# Shaping an antibody Fv around an arginine of an AMIN domain

An arginine projects from a loop of the target and is met by two acidic side chains of the antibody. The target is an AMIN domain-containing protein from unclassified Candidatus Rokubacteria, and the sequence may cover just one domain. Every structure and outcome described here is computed rather than measured.

Target sequence: MAYKSFALDKPSRVVVDFERAQLAMADDDTIEVGNAILRRIRSSQSSPTSVRVVLDLARPRPFWIEPQAEGVVIHLGAARRP

Starting Fv: VH: EVKLEESGGGLVQPGGSMKLSCAASGFTFSDHLMDWVRQSPEKGLEWVAEIRNKQNNYAIHYAESVKGRFTVSRDDSKSSVYLQMNSLRAEDTGIYYCSGDGLLYWGQGTLVTVSA VL: QVVLTQSPGIMSASPGEKVTITCSASSSLSFIYWFQQKPGTSPKLWIYSTSSRVSGVPARFRGSGSGTSYSLTISRMEAEDAATYYCQQSIKLPLTFGGGTKLEIK

Modelled complex:
Amino acid sequence: MAYKSFALDKPSRVVVDFERAQLAMADDDTIEVGNAILRRIRSSQSSPTSVRVVLDLARPRPFWIEPQAEGVVIHLGAARRP
Amino acid sequence: EVKLEESGGGLVQPGGSMKLSCAASGFTFSDHLMDWVRQSPEKGLEWVAEIRNKQNNYAIHYAESVKGRFTVSRDDSKSSVYLQMNSLRAEDTGIYYCSGDGLLYWGQGTLVTVSA
Amino acid sequence: QVVLTQSPGIMSASPGEKVTITCSASSSLSFIYWFQQKPGTSPKLWIYSTSSRVSGVPARFRGSGSGTSYSLTISRMEAEDAATYYCQQSIKLPLTFGGGTKLEIK
Repeated sequence: MAYKSFALDKPSRVVVDFERAQLAMADDDTIEVGNAILRRIRSSQSSPTSVRVVLDLARPRPFWIEPQAEGVVIHLGAARRP
Repeated sequence: EVKLEESGGGLVQPGGSMKLSCAASGFTFSDHLMDWVRQSPEKGLEWVAEIRNKQNNYAIHYAESVKGRFTVSRDDSKSSVYLQMNSLRAEDTGIYYCSGDGLLYWGQGTLVTVSA
Repeated sequence: QVVLTQSPGIMSASPGEKVTITCSASSSLSFIYWFQQKPGTSPKLWIYSTSSRVSGVPARFRGSGSGTSYSLTISRMEAEDAATYYCQQSIKLPLTFGGGTKLEIK
């Protein structure tokens, strides 16, 4: 799956943009998590062909992305798998 | 305003080589995968190749019909994608488009004619 | 690879007629795209996510379907709708297009 990712601050968040992707639902979605690491997950169809997923973080942290056949796993708390 | 502009097409003999270029502007080129798609009366629209961004290790995939003969590349500093075509065949004749953002943006195409 | 079969290959419609173009996939898809192309121009993304219109696409265009069966409907044909329409899938490499449906105005 083709993607781009980056971190932003003010507020702290991780952004993952997926190319050639469509939301399963037509509308933007928000999942409230509210733990010490992750406040919420937001998703939107950012263009006709791309989906943006935003992880709103409780504080800045490193991350890495593990590609999988039908998606990705986003790992928070480390810059890379050892 | 997104713009994609292909160049480098023309007439070439079977067995010959040709390199196509595509210059992009109006978006952050280095963040996006890029595609080449060709069109002919006989085969319609046919995806040719993709090249992914740096974060995806510039991964490349080809249509089986061009694998081993065509090479896609990109130069992020020039916001450009290229298609090197070798061992050209009559069946490669068509209009070649570069396309971005998952086939959202298209150039106007450049004509490649492979004829004796 | 996923083969997309469009029907009909060519059709004509009078202004105001309802037009339906079909796209059959050789394996189940979660969504498809439709492209419009007029002579001398590049394809334009017209419908995404099976049923969502790209900005500027007239409301008379409606996409629908699921699984292996998809359609594009024009509720009332206009002269400007004469074009070739392609369905396209980006679910599995290689990316594939339907053979196209040339829609002509009578």

Residues are numbered sequentially along each chain. HC and LC mark the antibody's heavy and light chains.

The arginine, target Arg20, forms salt bridges with HC Asp35 and HC Glu50. On one side, CDR-H1 and CDR-H2 meet target Glu19 and the strand running from Tyr3 to Ser5. On the other, the light chain and CDR-H3 cover target Gln22 and the stretch from Pro48 to Ser50. Each variant is made from, and compared with, the best design so far, called the template.

## 1. LC L95H

LC L95H is expected to enhance affinity. Leucine at this CDR-L3 position only packs against target Arg20, whereas histidine both packs and forms a hydrogen bond. That polar partner probably explains the gain, although HC Arg52 also ceases to lie near the like-charged Arg20, and LC Ser90 loses touch with it. This variant becomes the template.

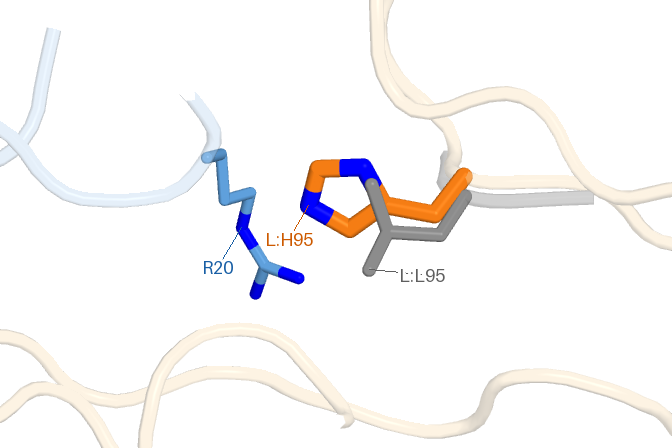
LC L95H beside target Arg20, with the old side chain in gray, the new one in orange and the target's residues in blue. Throughout, dashed lines are the polar contacts of just the one model drawn; the text counts only contacts that most of the models share.

## 2. HC L103Y

HC L103Y scores far below the template. The CDR-H3 leucine only grazes target Arg20, and tyrosine packs against it. LC Ser49 gains a hydrogen bond to target Gln22, while LC Val54 leaves target Pro48. The larger ring may disturb the surrounding fit, but the contacts hardly explain so large a loss.

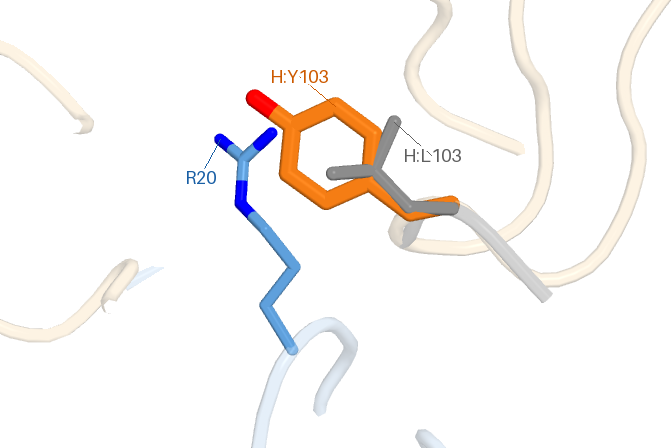
HC L103Y next to target Arg20.

## 3. LC Y48F

With LC Y48F, the ranking is essentially unchanged. Either aromatic ring at this framework position rests on target Pro48, so the hydroxyl appears dispensable. The template keeps its tyrosine.

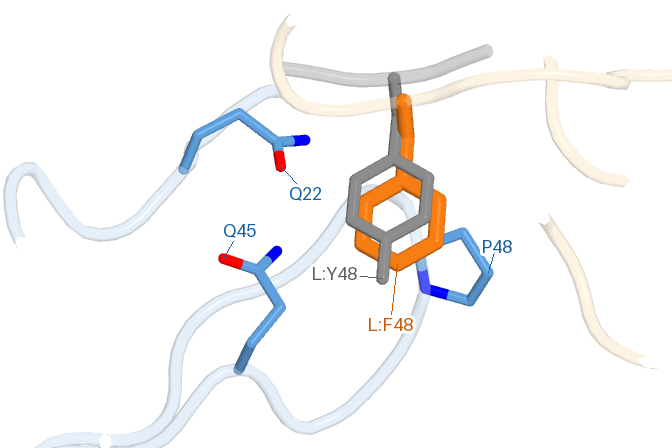
LC Y48F with target Gln22, Gln45 and Pro48.

## 4. HC D101A

HC D101A scores level with the template and is not adopted. Alanine in CDR-H3 keeps the backbone hydrogen bond to target Thr49. It gives up the aspartate's hydrogen bond to target Ser50 but also removes a negative charge near target Glu19, and these effects may cancel.

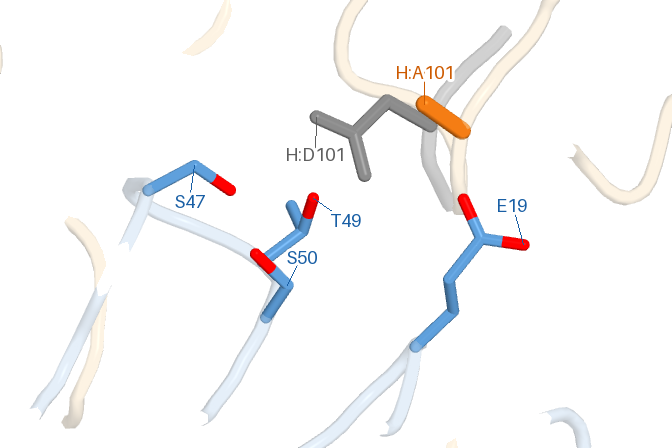
HC D101A among target Glu19, Ser47, Thr49 and Ser50.

## 5. HC L33A + HC N53D

HC L33A + HC N53D ranks far worse. In CDR-H1, alanine retains the backbone hydrogen bond to target Glu19 but loses leucine's packing on Glu19 and Arg20. In CDR-H2, aspartate drops asparagine's hydrogen bond to the target Tyr3 backbone and brings a like charge near Glu19. HC Gln55 and HC Asn56 also stop packing on Tyr3. Either edit could be responsible.

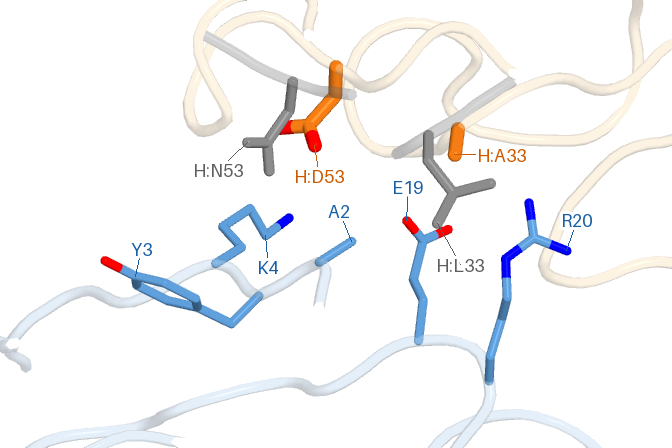
HC L33A + HC N53D with target Tyr3, Glu19 and Arg20.

## 6. LC S49R

LC S49R leaves predicted affinity about where it was. Arginine in CDR-L2 lies against target Gln22, as serine does, and finds no salt bridge, while LC Tyr33 loses its packing on target Thr49. The added charge seems to offer little, and serine stays.

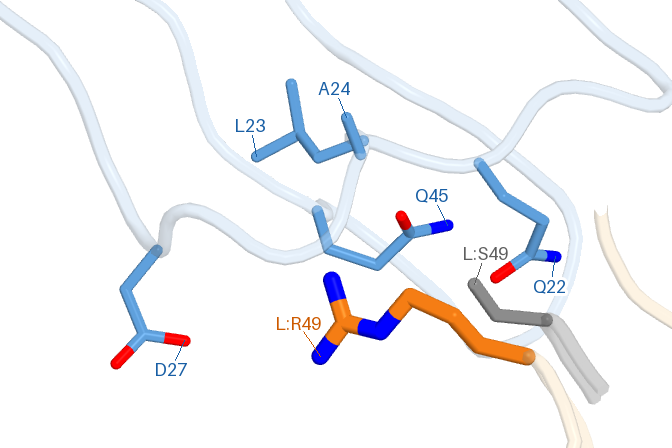
LC S49R near target Gln22, Asp27 and Gln45.

## 7. HC N53S + LC F31Y

The modelled interaction gets weaker with HC N53S + LC F31Y. Serine bonds to target Glu19 instead of the Tyr3 backbone. HC His32 loses its own bond to Glu19, and HC Gln55 and HC Asn56 no longer pack on Tyr3.

In CDR-L1, tyrosine packs on target Gln22 just as phenylalanine does, while LC Ser49 gains a hydrogen bond to Gln22 and LC Ser90 touches target Arg20. The losses around Tyr3 echo variant 5 and cast suspicion on replacing HC Asn53, though neither variant isolates that change.

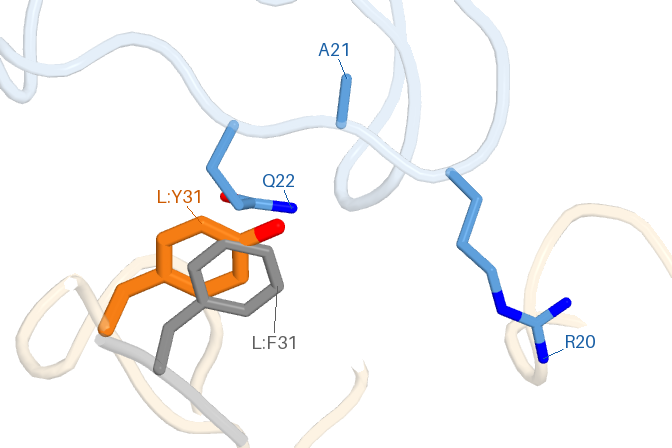
LC F31Y beside target Arg20, Ala21 and Gln22.

## 8. HC H32R + LC Y48F

HC H32R + LC Y48F scores above the template and replaces it. Arginine in CDR-H1 gives up histidine's hydrogen bond to target Glu19 and only brushes target Asp17 and Glu19. Phenylalanine preserves the packing on target Pro48.

Because LC Y48F alone is neutral in variant 3, the gain probably depends on the arginine. A positive charge near these acidic residues is a plausible reason, though the direct contacts show little.

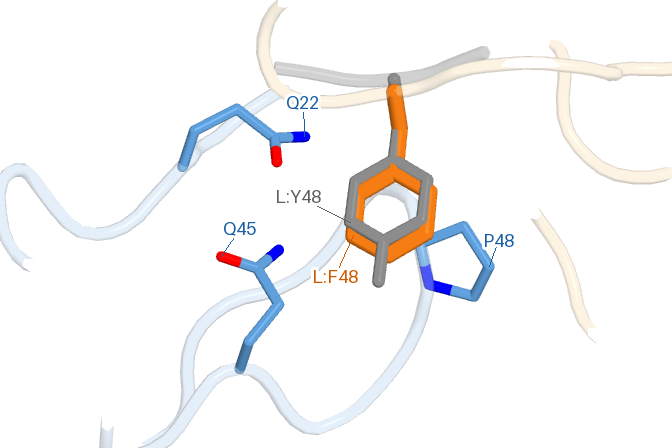
LC Y48F with target Gln22, Gln45 and Pro48.

## 9. HC D31E + LC F48Y

HC D31E + LC F48Y is expected to reduce affinity. Glutamate in CDR-H1 keeps aspartate's packing and salt bridge with target Lys4, and the restored tyrosine still sits on target Pro48. The contacts do not explain the decline. Variant 3 hints that the longer acid is the likelier cause, but it uses an earlier template.

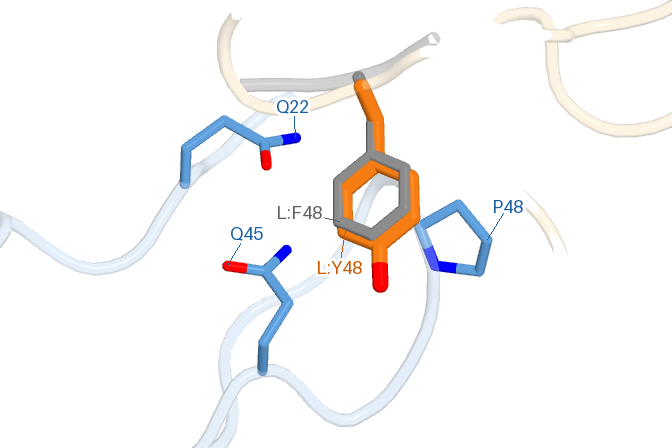
LC F48Y with target Gln22, Gln45 and Pro48.

## 10. HC G102E + LC H95Q

HC G102E + LC H95Q ranks far worse, and the complex cannot be modelled with confidence. In the template, the CDR-H3 glycine lightly touches target Arg20 and Thr49, while the histidine packs and hydrogen-bonds with Arg20. Glutamate might crowd this space, or glutamine might be a poor substitute for the ring, but the two effects cannot be separated.

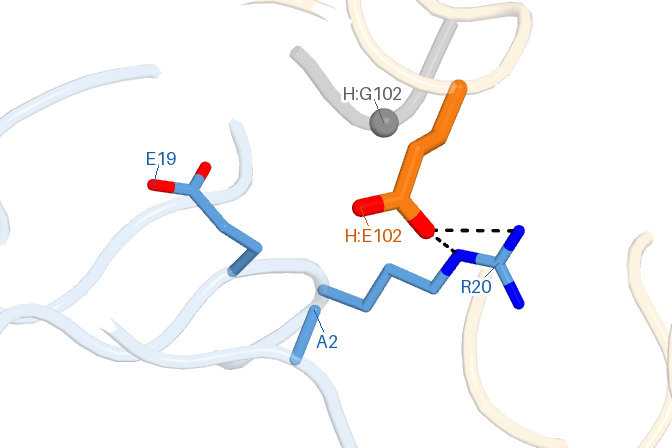
HC G102E with target Ala2, Glu19 and Arg20.

## 11. LC S49G

LC S49G ranks alongside the template, which is retained. Glycine replaces serine's packing on target Gln22 with a backbone hydrogen bond, and LC Tyr33 stops packing on that residue. Together with variant 6, this suggests that the position tolerates very different side-chain sizes.

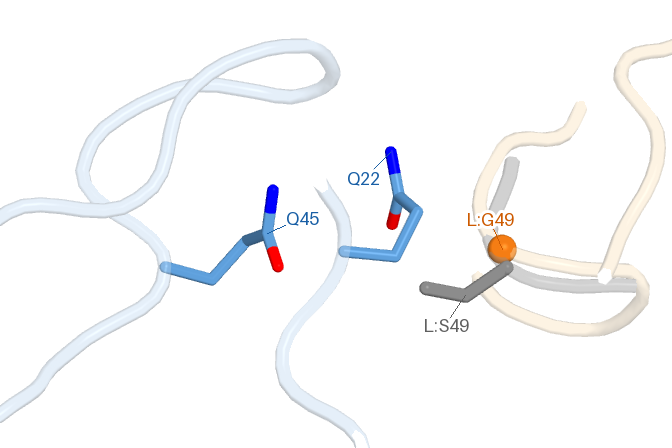
LC S49G near target Gln22 and Gln45.

## 12. HC Q55S

With HC Q55S, the modelled interaction gets much weaker. The CDR-H2 glutamine packs along target Tyr3 and Lys4 and hydrogen-bonds to both the backbone and side chain of target Ser5. Serine makes only glancing contact with Tyr3 and Lys4. Although polar, it is apparently too short to reach Ser5.

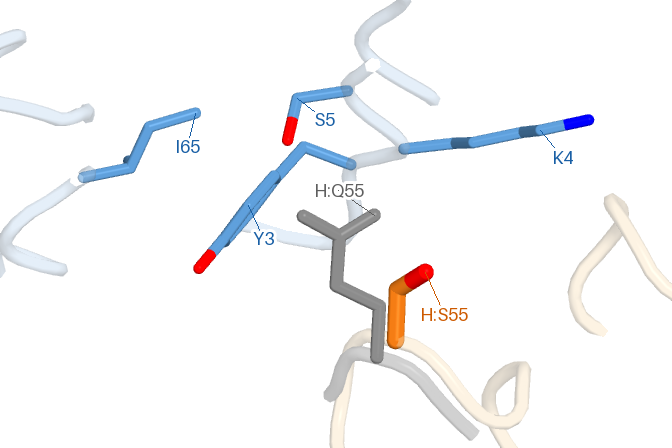
HC Q55S facing target Tyr3, Lys4 and Ser5.

## 13. HC L33I

HC L33I scores below the template. Isoleucine keeps the backbone hydrogen bond to target Glu19 and the packing on Glu19 and Arg20, and it also touches target Ala2. With no contact lost, the cause is unclear, though the altered shape may fit less comfortably.

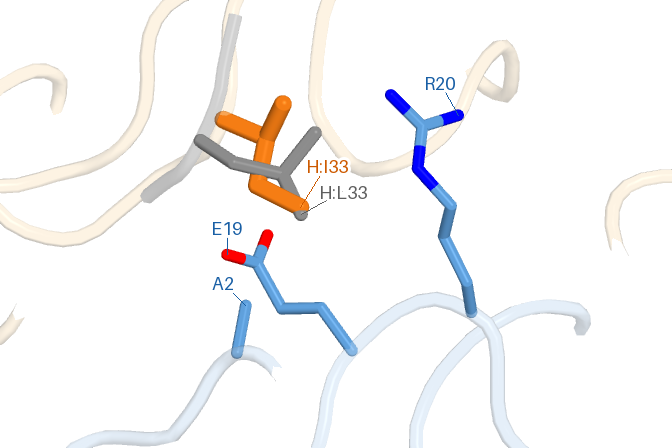
HC L33I among target Ala2, Glu19 and Arg20.

## 14. HC Q55E

HC Q55E ranks better and becomes the template. Glutamate has glutamine's reach, preserves the hydrogen bonds to target Ser5 and extends the packing from Tyr3 and Lys4 to Ser5 itself. A carboxylate is a good hydrogen-bond acceptor, and its charge may also suit the nearby Lys4, although no salt bridge appears.

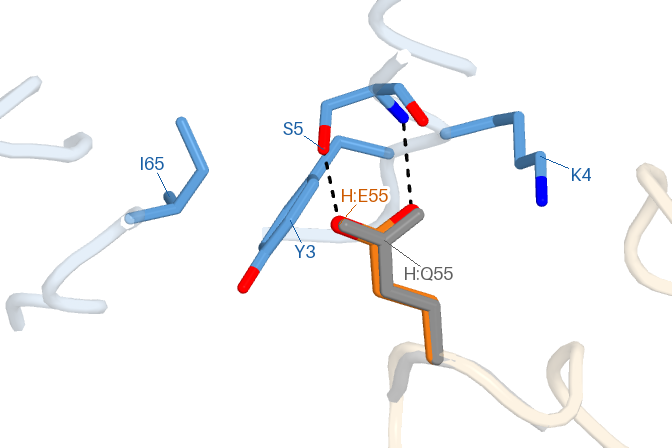
HC Q55E facing target Tyr3, Lys4 and Ser5.

## 15. HC N56I

HC N56I is expected to reduce affinity sharply. The CDR-H2 asparagine packs on target Tyr3 and hydrogen-bonds to its backbone. Isoleucine packs on target Ala2 and Tyr3, but its side chain cannot supply that bond. A new bond from HC Arg52 to the target Met1 backbone apparently does not compensate, suggesting that this strand needs a polar partner here.

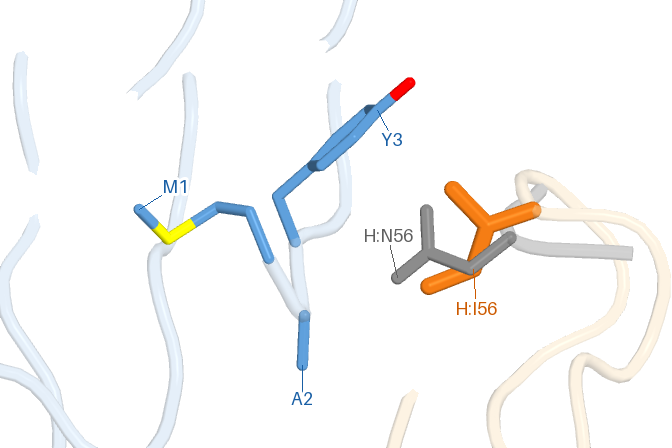
HC N56I with target Met1, Ala2 and Tyr3.

## 16. HC L33F

HC L33F scores far below the template. Phenylalanine keeps the contacts with target Glu19 but trades Arg20 for target Met1 and Tyr3. HC Asp31 and HC Arg32 gain contacts with Tyr3, while HC Glu55 loses its packing there and HC Asn56 its hydrogen bond. HC Arg52 also leaves target Ala2. The bulky ring seems to disrupt the fit between CDR-H2 and the strand.

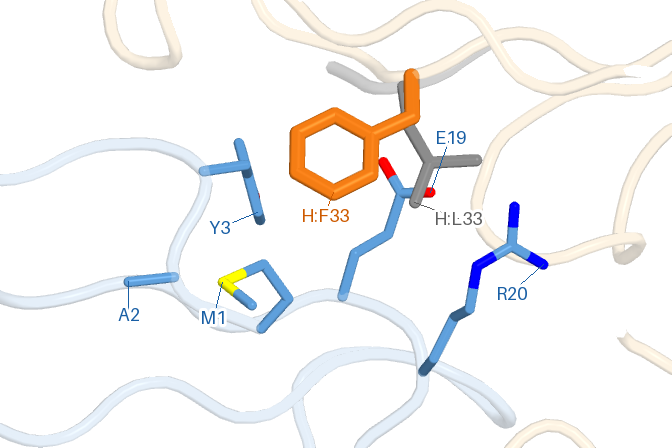
HC L33F among target Met1, Ala2, Tyr3, Glu19 and Arg20.

## 17. HC L33T

HC L33T makes no clear difference to the ranking, so leucine stays. Threonine loses the packing on target Glu19 and Arg20 but adds a side-chain hydrogen bond to Glu19 alongside the backbone one. LC Ser90 also packs on Arg20. Threonine branches like isoleucine, so its hydroxyl may be what lets it break even.

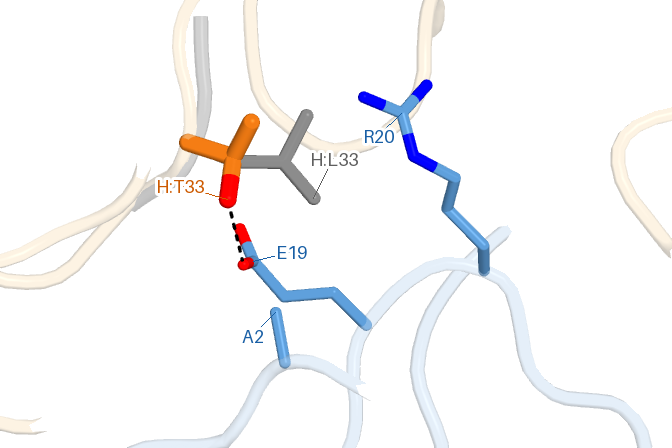
HC L33T among target Ala2, Glu19 and Arg20.

## 18. HC L33A + LC S49Y

HC L33A + LC S49Y ranks far worse and yields no reliable model of the complex. Alanine removes the leucine that packs on target Glu19 and Arg20, and tyrosine replaces the serine against target Gln22. Alanine is suspect, since it also features in variant 5, but it is never tested alone and the tyrosine may contribute.

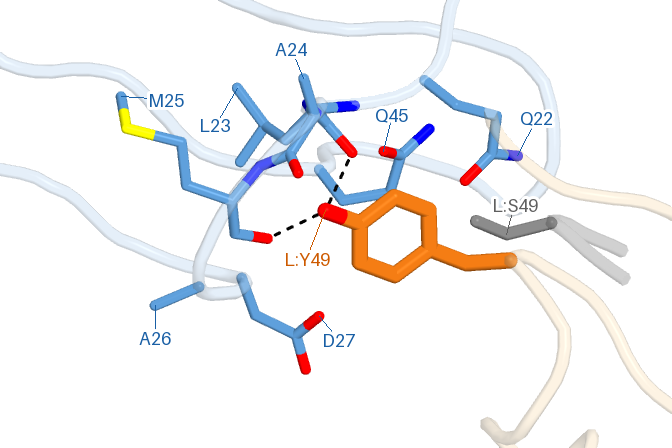
LC S49Y near target Gln22, Leu23, Asp27 and Gln45.

## What this target wants from a binder

The best design is variant 14, which carries HC H32R + HC Q55E + LC Y48F + LC L95H and ranks far better than the starting Fv.

Final Fv: VH: EVKLEESGGGLVQPGGSMKLSCAASGFTFSDRLMDWVRQSPEKGLEWVAEIRNKENNYAIHYAESVKGRFTVSRDDSKSSVYLQMNSLRAEDTGIYYCSGDGLLYWGQGTLVTVSA VL: QVVLTQSPGIMSASPGEKVTITCSASSSLSFIYWFQQKPGTSPKLWIFSTSSRVSGVPARFRGSGSGTSYSLTISRMEAEDAATYYCQQSIKLPHTFGGGTKLEIK

Its interface is predicted with confidence. In this model, HC Arg32 forms a salt bridge with target Asp17, and LC Phe48 packs on target Gln45 as well as Pro48.

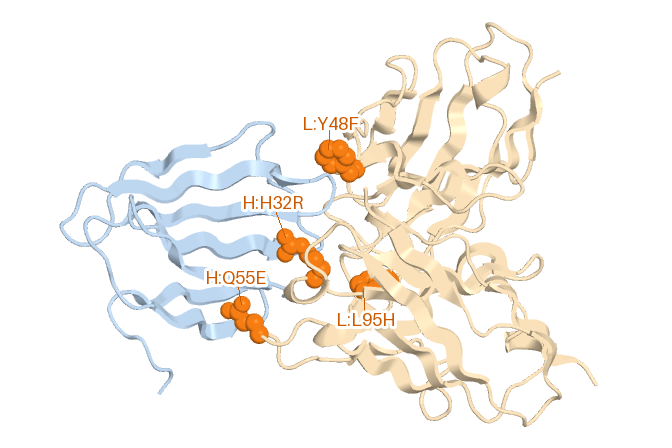
The whole final complex, with the target in pale blue, the binder in pale orange and the side chains that differ from the start as orange spheres.

Around target Arg20, the predictions favor a hydrogen-bonding histidine at LC 95, alongside the unvaried acids HC Asp35 and HC Glu50. Along target Tyr3 to Ser5, they favor polar side chains with the right reach: glutamate at HC 55, asparagine at HC 56 and probably asparagine at HC 53 and aspartate at HC 31. Near target Asp17 and Glu19, they point to arginine at HC 32 and accept leucine or threonine at HC 33. Either aromatic ring tried at LC 48 covers target Pro48, and HC 101 and LC 49 allow some latitude.

The predictions disfavor a short side chain at HC 55, isoleucine at HC 33 or HC 56, and aromatic bulk at HC 33 or HC 103. Alanine at HC 33 and glutamate at HC 102 also warrant caution, though both are tested only in pairs. Overall, the models favor well-placed hydrogen bonds and complementary charges over added hydrophobic bulk.